# Editing a minibinder against a PTS EIIB domain

The target is a PTS EIIB type-3 domain-containing protein from Bacilli.

Target sequence: MKVLLACGGGMSSSILAENLVAEAKKNGDEDFYMEATGTEAVGLKMQQEDWDALLLAPQVSFRKAHLQKEADAKGIPLIPIEGVLYTPMGIPDLYRLVKESVGK

Starting binder sequence: SLGRRLYRRAFLRARRVFPRIPPSERRRVAREIVREILGRELEAEARRLGFDVPDYVELEIYFFVYAVLYYYEEWERAQ

Predicted complex (target, then binder):
């Protein structure tokens, strides 16, 4: 499973991505791949590679409508990360949400 | 990375302070620690990345406050 995080390369987003990859490994999802990128680069990343989901960090929530169009064009879910899901406490629930959204 | 280094500094200070305050004050105090240790770097990051400074910083602080609280509880239980 390959997920793209729309954010900015900020301090929290790299830690969140590392934590989510670790959670996937704990669940036996060894092929889980995640990359964080700026919202401006999402279109290019989606043209260059195939992704299973587009995750949206709360710091860039104002870009949601635009990014939804990009996700829809590729037929993948856009998953806004809100509240406690964007913290170490919420990582197990975030992983389950991503798995459920993609598994369809 | 810089985020991990600053986070670790904030966490270590929380470990020194939290035993001396009521648990109900931990979130407020964690916020003070995070703002003191990470605040300027988060502002600089917001400007470099082109985000609205107050909004970006508050969302980053939210992340780090909950990280300090979560890992302190894990550390405390492991004692």

All structures and outcomes here come from computation, not from experiment.

## 1. E45Q, Y70N and Y71F

The starting binder is our first parent sequence, the design a candidate must beat. Its E45, in helix 2, touches target G10 and M11 and hydrogen-bonds to the M11 backbone. In helix 3, Y70 rests on target P88 and M89, and Y71 on P88. If you try E45Q, Y70N and Y71F, what outcome do you anticipate?

Prediction: A large decline. The candidate cannot be placed reliably on the target. Losing a charge, a ring or a hydroxyl could each contribute.

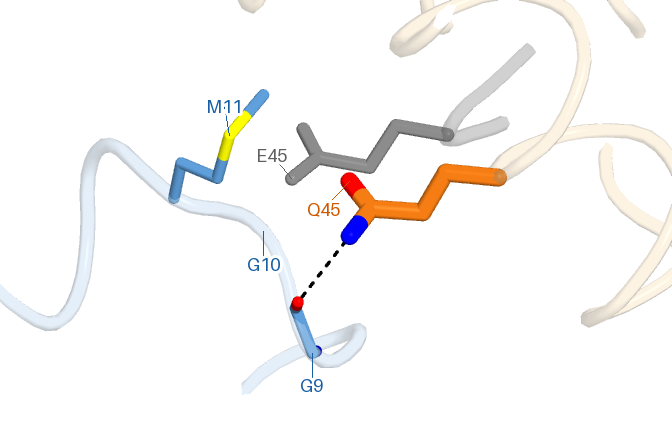
E45Q is shown near target G9, G10 and M11, with the old side chain gray, the new one orange and target residues blue. Here and below, any dashes link polar atoms that lie close in one sampled model; a bond that most other predictions lack is treated as absent in the text.

## 2. Y56Q, Y66R and Y70E

Along binder helix 3, Y56 touches target Q59, Y66 touches T87 and M89, and Y70 touches P88 and M89. Do you expect a tighter hold with Y56Q, Y66R and Y70E?

Prediction: Seemingly not; the grip loosens. Q56 still meets target Q59, R66 hydrogen-bonds to the G83 and V84 backbone, and E70 to T87 and the M89 backbone. Binder E60 and Y62, however, lose their bonds to target Q59 and V84. The new polar contacts may be poor compensation for aromatic packing.

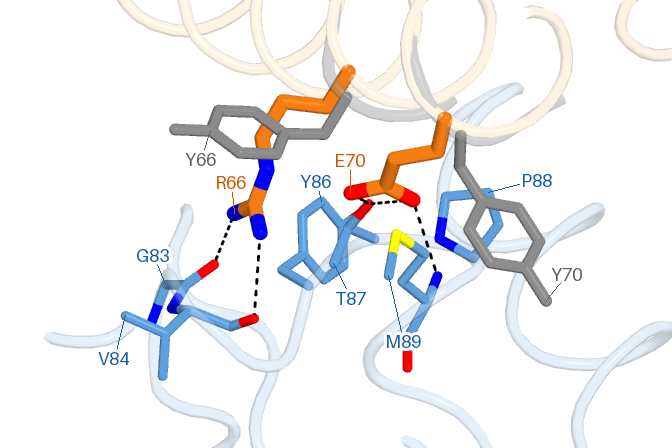
Y70E and Y66R are shown with target G83, V84, T87, P88 and M89.

## 3. E60R and A67E

In helix 3, binder E60 hydrogen-bonds to target Q59 and to the side chain and backbone of S12, while A67 sits against P88. Can you tell whether E60R and A67E affect binding?

Prediction: They seem to: binding weakens greatly, and no dependable complex emerges. Arginine cannot accept hydrogen bonds as glutamate does, and a charge beside target P88 may be costly, so either edit could be responsible.

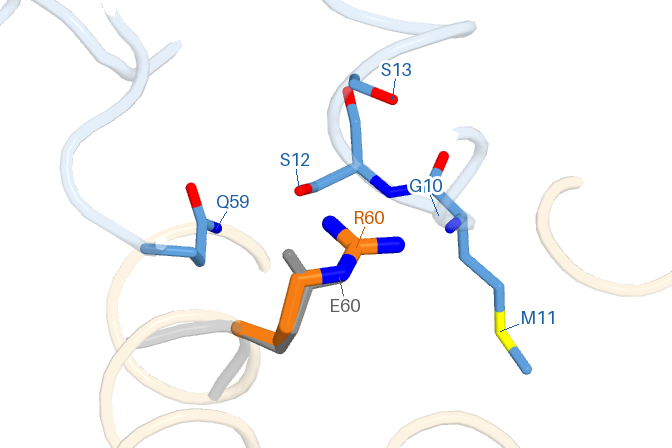
E60R, overlaid on the parent's pose, is shown with target M11, S12, S13 and Q59.

## 4. G39N, P54E and E60M

Binder G39 in helix 2 and P54 in helix 3 have no lasting target contact, whereas E60 bonds to target S12 and Q59. Do G39N, P54E and E60M weaken predicted binding?

Prediction: Yes, severely, leaving the binder's placement uncertain. Methionine lacks the carboxylate behind those bonds, making E60M the natural suspect, though replacing glycine and proline could also disturb the fold.

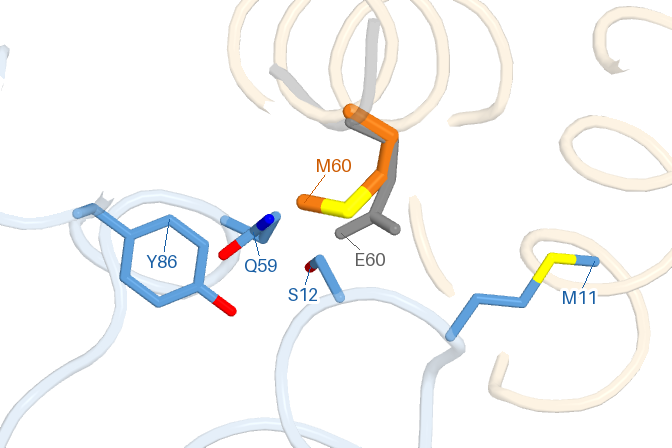
E60M, overlaid on the parent's pose, is shown with target M11, S12, Q59 and Y86.

## 5. L59I

Binder L59, in helix 3, lies against target P58 and Q59. What would you anticipate from L59I?

Prediction: An improvement, and this candidate becomes the parent sequence. I59 touches the same residues, so the contacts do not explain the gain. Branching nearer the backbone may fit better in this particular setting.

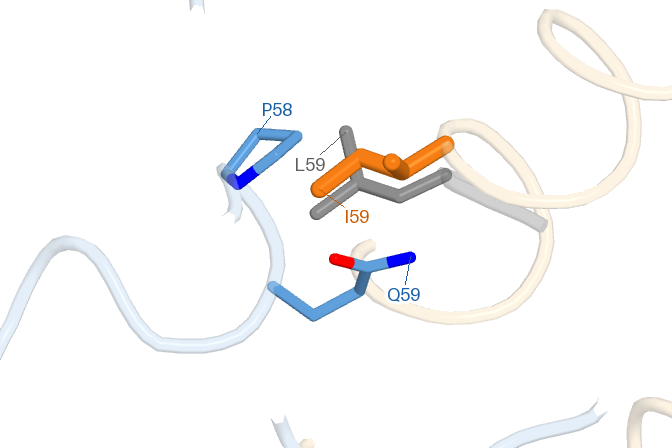
L59I is shown beside target P58 and Q59.

## 6. A67W and Y71W

Binder A67 and Y71 both touch target P88, and in this parent Y71 also hydrogen-bonds to N19. Should the variant with A67W and Y71W hold on more tightly?

Prediction: Seemingly not; its grip loosens. W67 reaches target I15, L16, N19, T87 and P88, but W71 only grazes N19, and binder E45 loses its bond to the target M11 backbone. The bulky rings may shift how the binder sits.

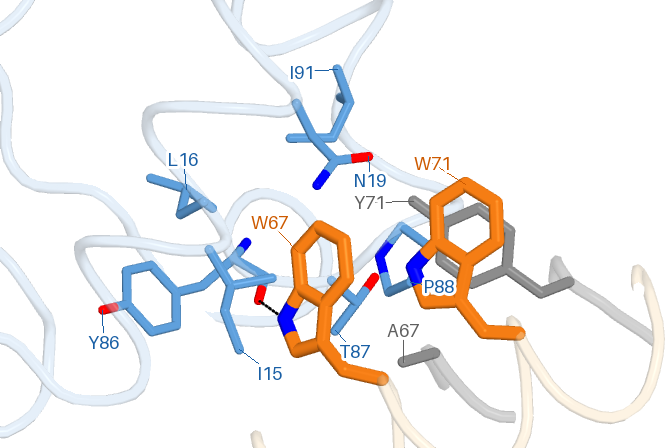
A67W and Y71W are shown with target I15, L16, N19, T87 and P88.

## 7. R4K

Binder R4, in helix 1, leans on target I15 and forms a salt bridge with E18. Would you say R4K affects binding?

Prediction: It doesn't appear to, and the parent keeps R4. Lysine preserves both contacts, suggesting that either long, positive side chain serves.

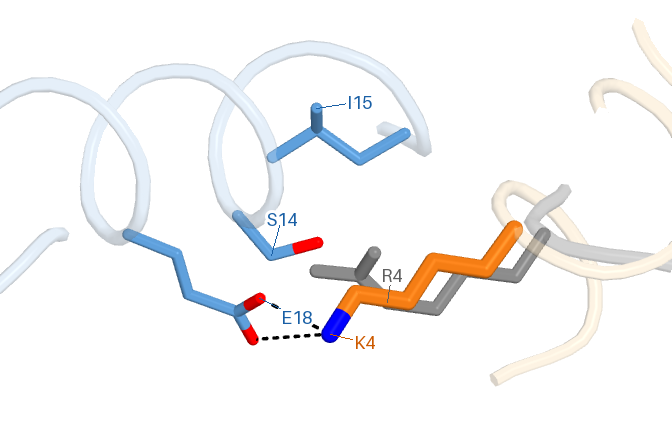
R4K is shown with target S14, I15 and E18.

## 8. F64L

Binder F64, in helix 3, covers target M11, S12 and I15. Does F64L weaken predicted binding?

Prediction: No, binding looks unaffected, and F64 stays. L64 reaches only target M11, but binder R4 and Y62 gain hydrogen bonds to target S14 and the G83 backbone, perhaps offsetting the lost packing.

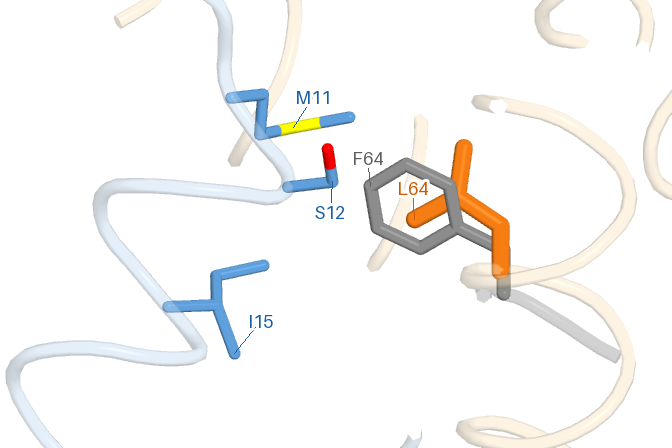
F64L is shown with target M11, S12 and I15.

## 9. Y71M

Binder Y71 bonds to target N19 and rests on P88. If you try Y71M, what do you expect?

Prediction: Essentially no change, so the parent sequence stands. M71 makes no persistent contact, but binder R4 now bonds to target N19 and binder Y7 meets I15, which may compensate.

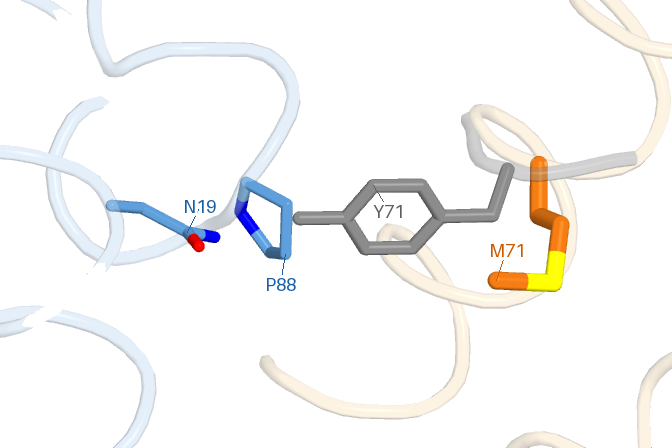
Y71M is shown with target N19 and P88.

## 10. Y56D and I59Y

Binder Y56 and I59 both touch target Q59, and I59 also touches P58. Do you expect Y56D with I59Y to tighten the hold?

Prediction: Seemingly not; the grip loosens drastically, with no trustworthy bound arrangement. Tyrosine may be too broad and rigid for position 59, while aspartate removes a neighbouring ring. Their effects cannot be separated here.

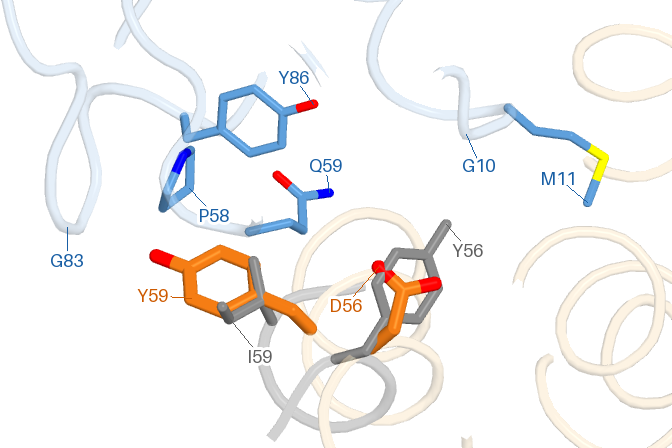
I59Y and Y56D are shown with target G10, M11, P58 and Q59.

## 11. F51R and Y56D

Binder F51, in the loop before helix 3, nestles against target G8, V60 and F62, while Y56 touches target Q59. Can you tell whether F51R and Y56D affect binding?

Prediction: They seem to: binding weakens. D56 still meets target Q59, but R51 finds no stable partner, and binder E45 loses target G10 and M11. A charged residue probably suits the loop's nonpolar site poorly, although Y56D may share the blame.

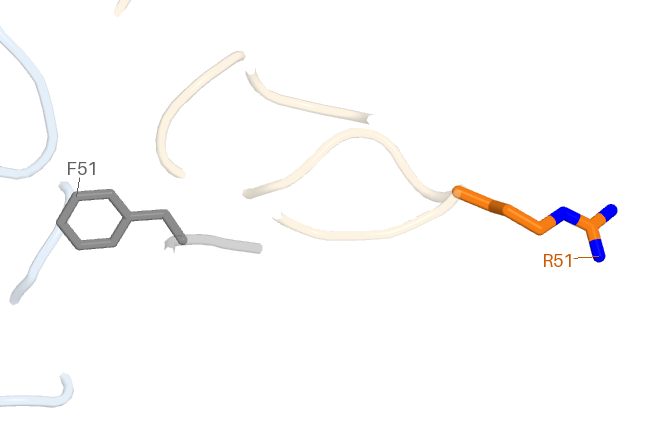
F51R is shown with the old binder overlaid on the new pose and no target residue close enough to draw.

## 12. F51I and A67M

Binder F51 contacts target G8, V60 and F62, and A67 contacts P88. Do F51I and A67M weaken predicted binding?

Prediction: No, they strengthen it, and both enter the parent sequence. I51 keeps only target F62, while M67 adds I15. Binder L49 now meets target G8, E45 shifts from target G10 to G9, and Y56 hydrogen-bonds to the G9 backbone. A smaller nonpolar residue may let its neighbours settle against this glycine-rich loop, but neither edit is tested alone here.

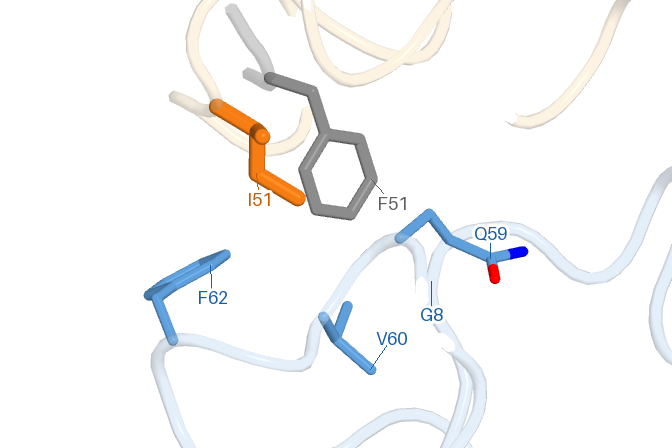
F51I is shown with target G8, Q59, V60 and F62.

## 13. Y71F

In the new parent, binder Y71 touches only target P88. What outcome would you anticipate from Y71F?

Prediction: A large decline. F71 still touches P88, so the contacts leave this unexplained. The hydroxyl may matter in this background, but it cannot be a universal requirement, since an earlier parent tolerates methionine.

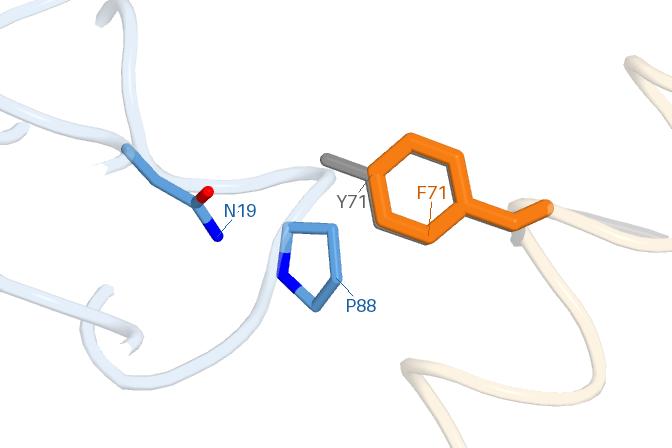
Y71F is shown with target N19 and P88.

## 14. E41D and I59L

Binder E41, in helix 2, just brushes target M11, and I59 lies on target P58 and Q59. Should E41D with I59L hold on more tightly?

Prediction: Seemingly not; the grip stays similar, and neither edit is kept. D41 remains peripheral. L59 loses target P58, while binder E60 adds packing against Q59, possibly an even trade.

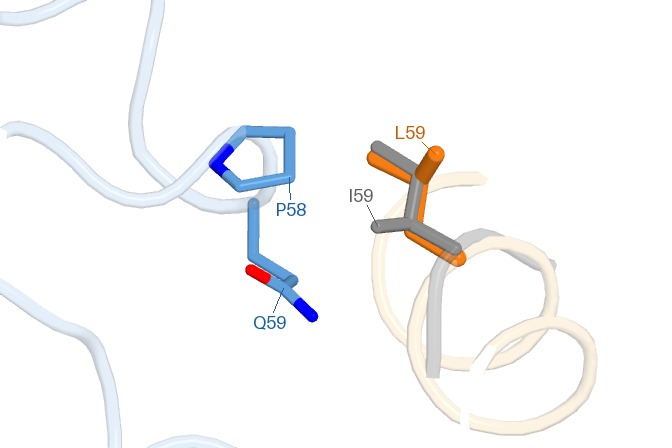
I59L is shown beside target P58 and Q59.

## 15. Y7L, I59L and M67A

Binder Y7, in helix 1, has no consistent target contact. I59 touches target P58 and Q59, and M67 touches I15 and P88. Would you say Y7L, I59L and M67A affect binding?

Prediction: They seem to: binding improves, and all three carry forward. L7 skims target I15, L59 keeps both partners, and A67 retains P88. Binder E45 and Y62 gain hydrogen bonds to the target backbone at G9 and V84. Less bulk may allow closer seating, though no single edit can take the credit.

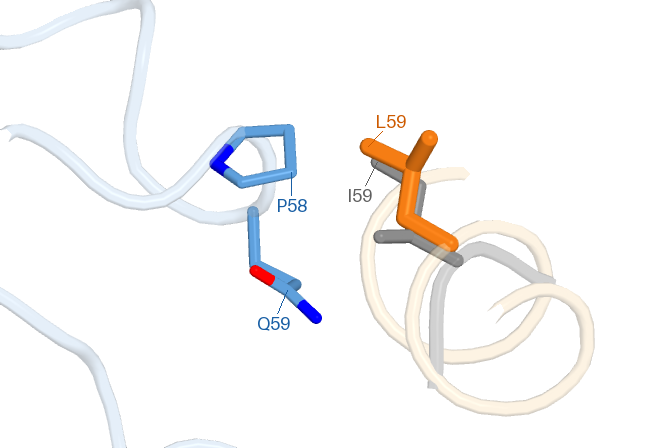
I59L is shown with target P58 and Q59.

## 16. L59R

Binder L59 again rests on target P58 and Q59. Does L59R weaken predicted binding?

Prediction: No, binding looks unaffected, and the parent keeps L59. Arginine touches both residues, probably through its flexible hydrocarbon stem. The bonds to target G9 from E45 and to V84 from Y62 disappear, while binder L7 settles onto target I15.

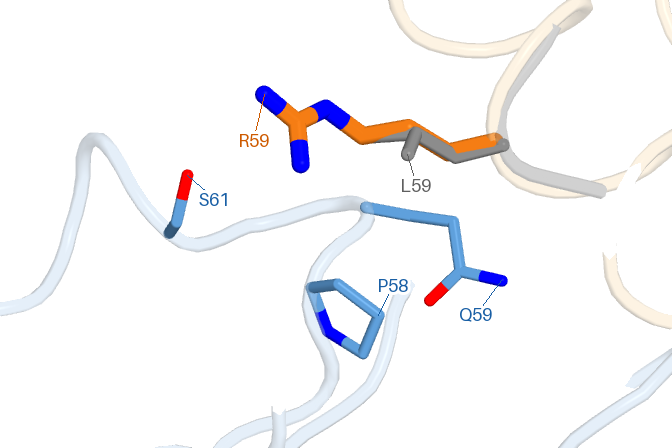
L59R is shown with target P58, Q59 and S61.

## 17. L38F, L42F and Y66F

In binder helix 2, L38 grazes target M11 and L42 presses against it. Binder Y66 covers target T87 and M89. What do you anticipate from L38F, L42F and Y66F?

Prediction: A decline. F38 and F42 both contact M11, and F66 keeps its partners, but binder E45 and Y56 lose their bonds to the target G9 backbone, with E45 bonding to M11 instead. Larger rings may nudge the binder along that loop, though Y66F could also contribute.

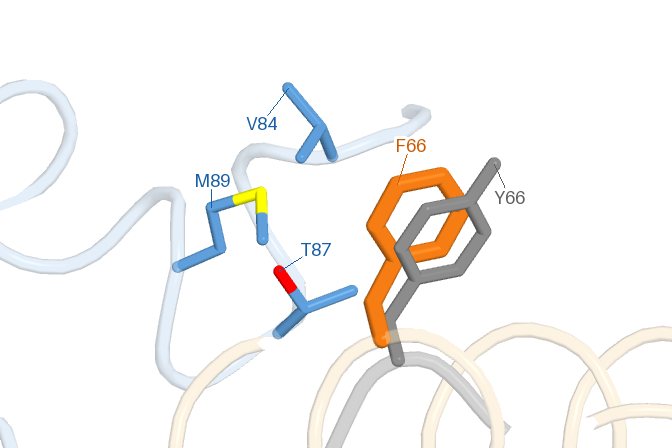
Y66F is shown with target V84, T87 and M89.

## The best design and what this target wants

Candidate 15 is best overall, with far better predicted binding than the start. Because positions 59 and 67 return to their original residues, it differs only by Y7L and F51I.

Final binder sequence: SLGRRLLRRAFLRARRVFPRIPPSERRRVAREIVREILGRELEAEARRLGIDVPDYVELEIYFFVYAVLYYYEEWERAQ

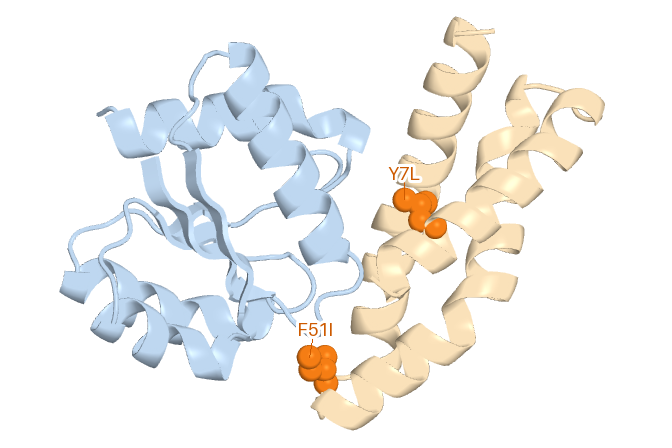
The final complex shows the target in pale blue, the binder in pale orange and the side chains changed by Y7L and F51I as orange spheres.

The predictions favor an interface carried by binder helix 3. At its polar centre, E60 bonds to target S12 and Q59. Around it lie aromatic residues: Y56 at target G9 and Q59, and Y62, F63, Y66, Y70 and Y71 along the target stretch from G83 to M89, with F63 also reaching S12, I15 and L16. Binder Y62 and F63 are never edited, so their importance is inferred from contacts alone.

Near the target's glycine-rich loop, the favored binder offers E45 for backbone hydrogen bonding and moderately sized nonpolar side chains at L42, L49 and I51. In helix 1, it has leucine at position 7 and a positive charge at position 4, facing target E18. There is some latitude: depending on the parent, binder position 59 accepts leucine, isoleucine or arginine, 64 accepts phenylalanine or leucine, and 67 accepts alanine or methionine.

The predictions disfavor Y71F. They also disfavor candidates that replace binder E60, put a charge at 51 or 67, trade helix 3 tyrosines for polar residues, or add large rings at 38, 42, 59 or 67, although those warnings all rest on combined edits.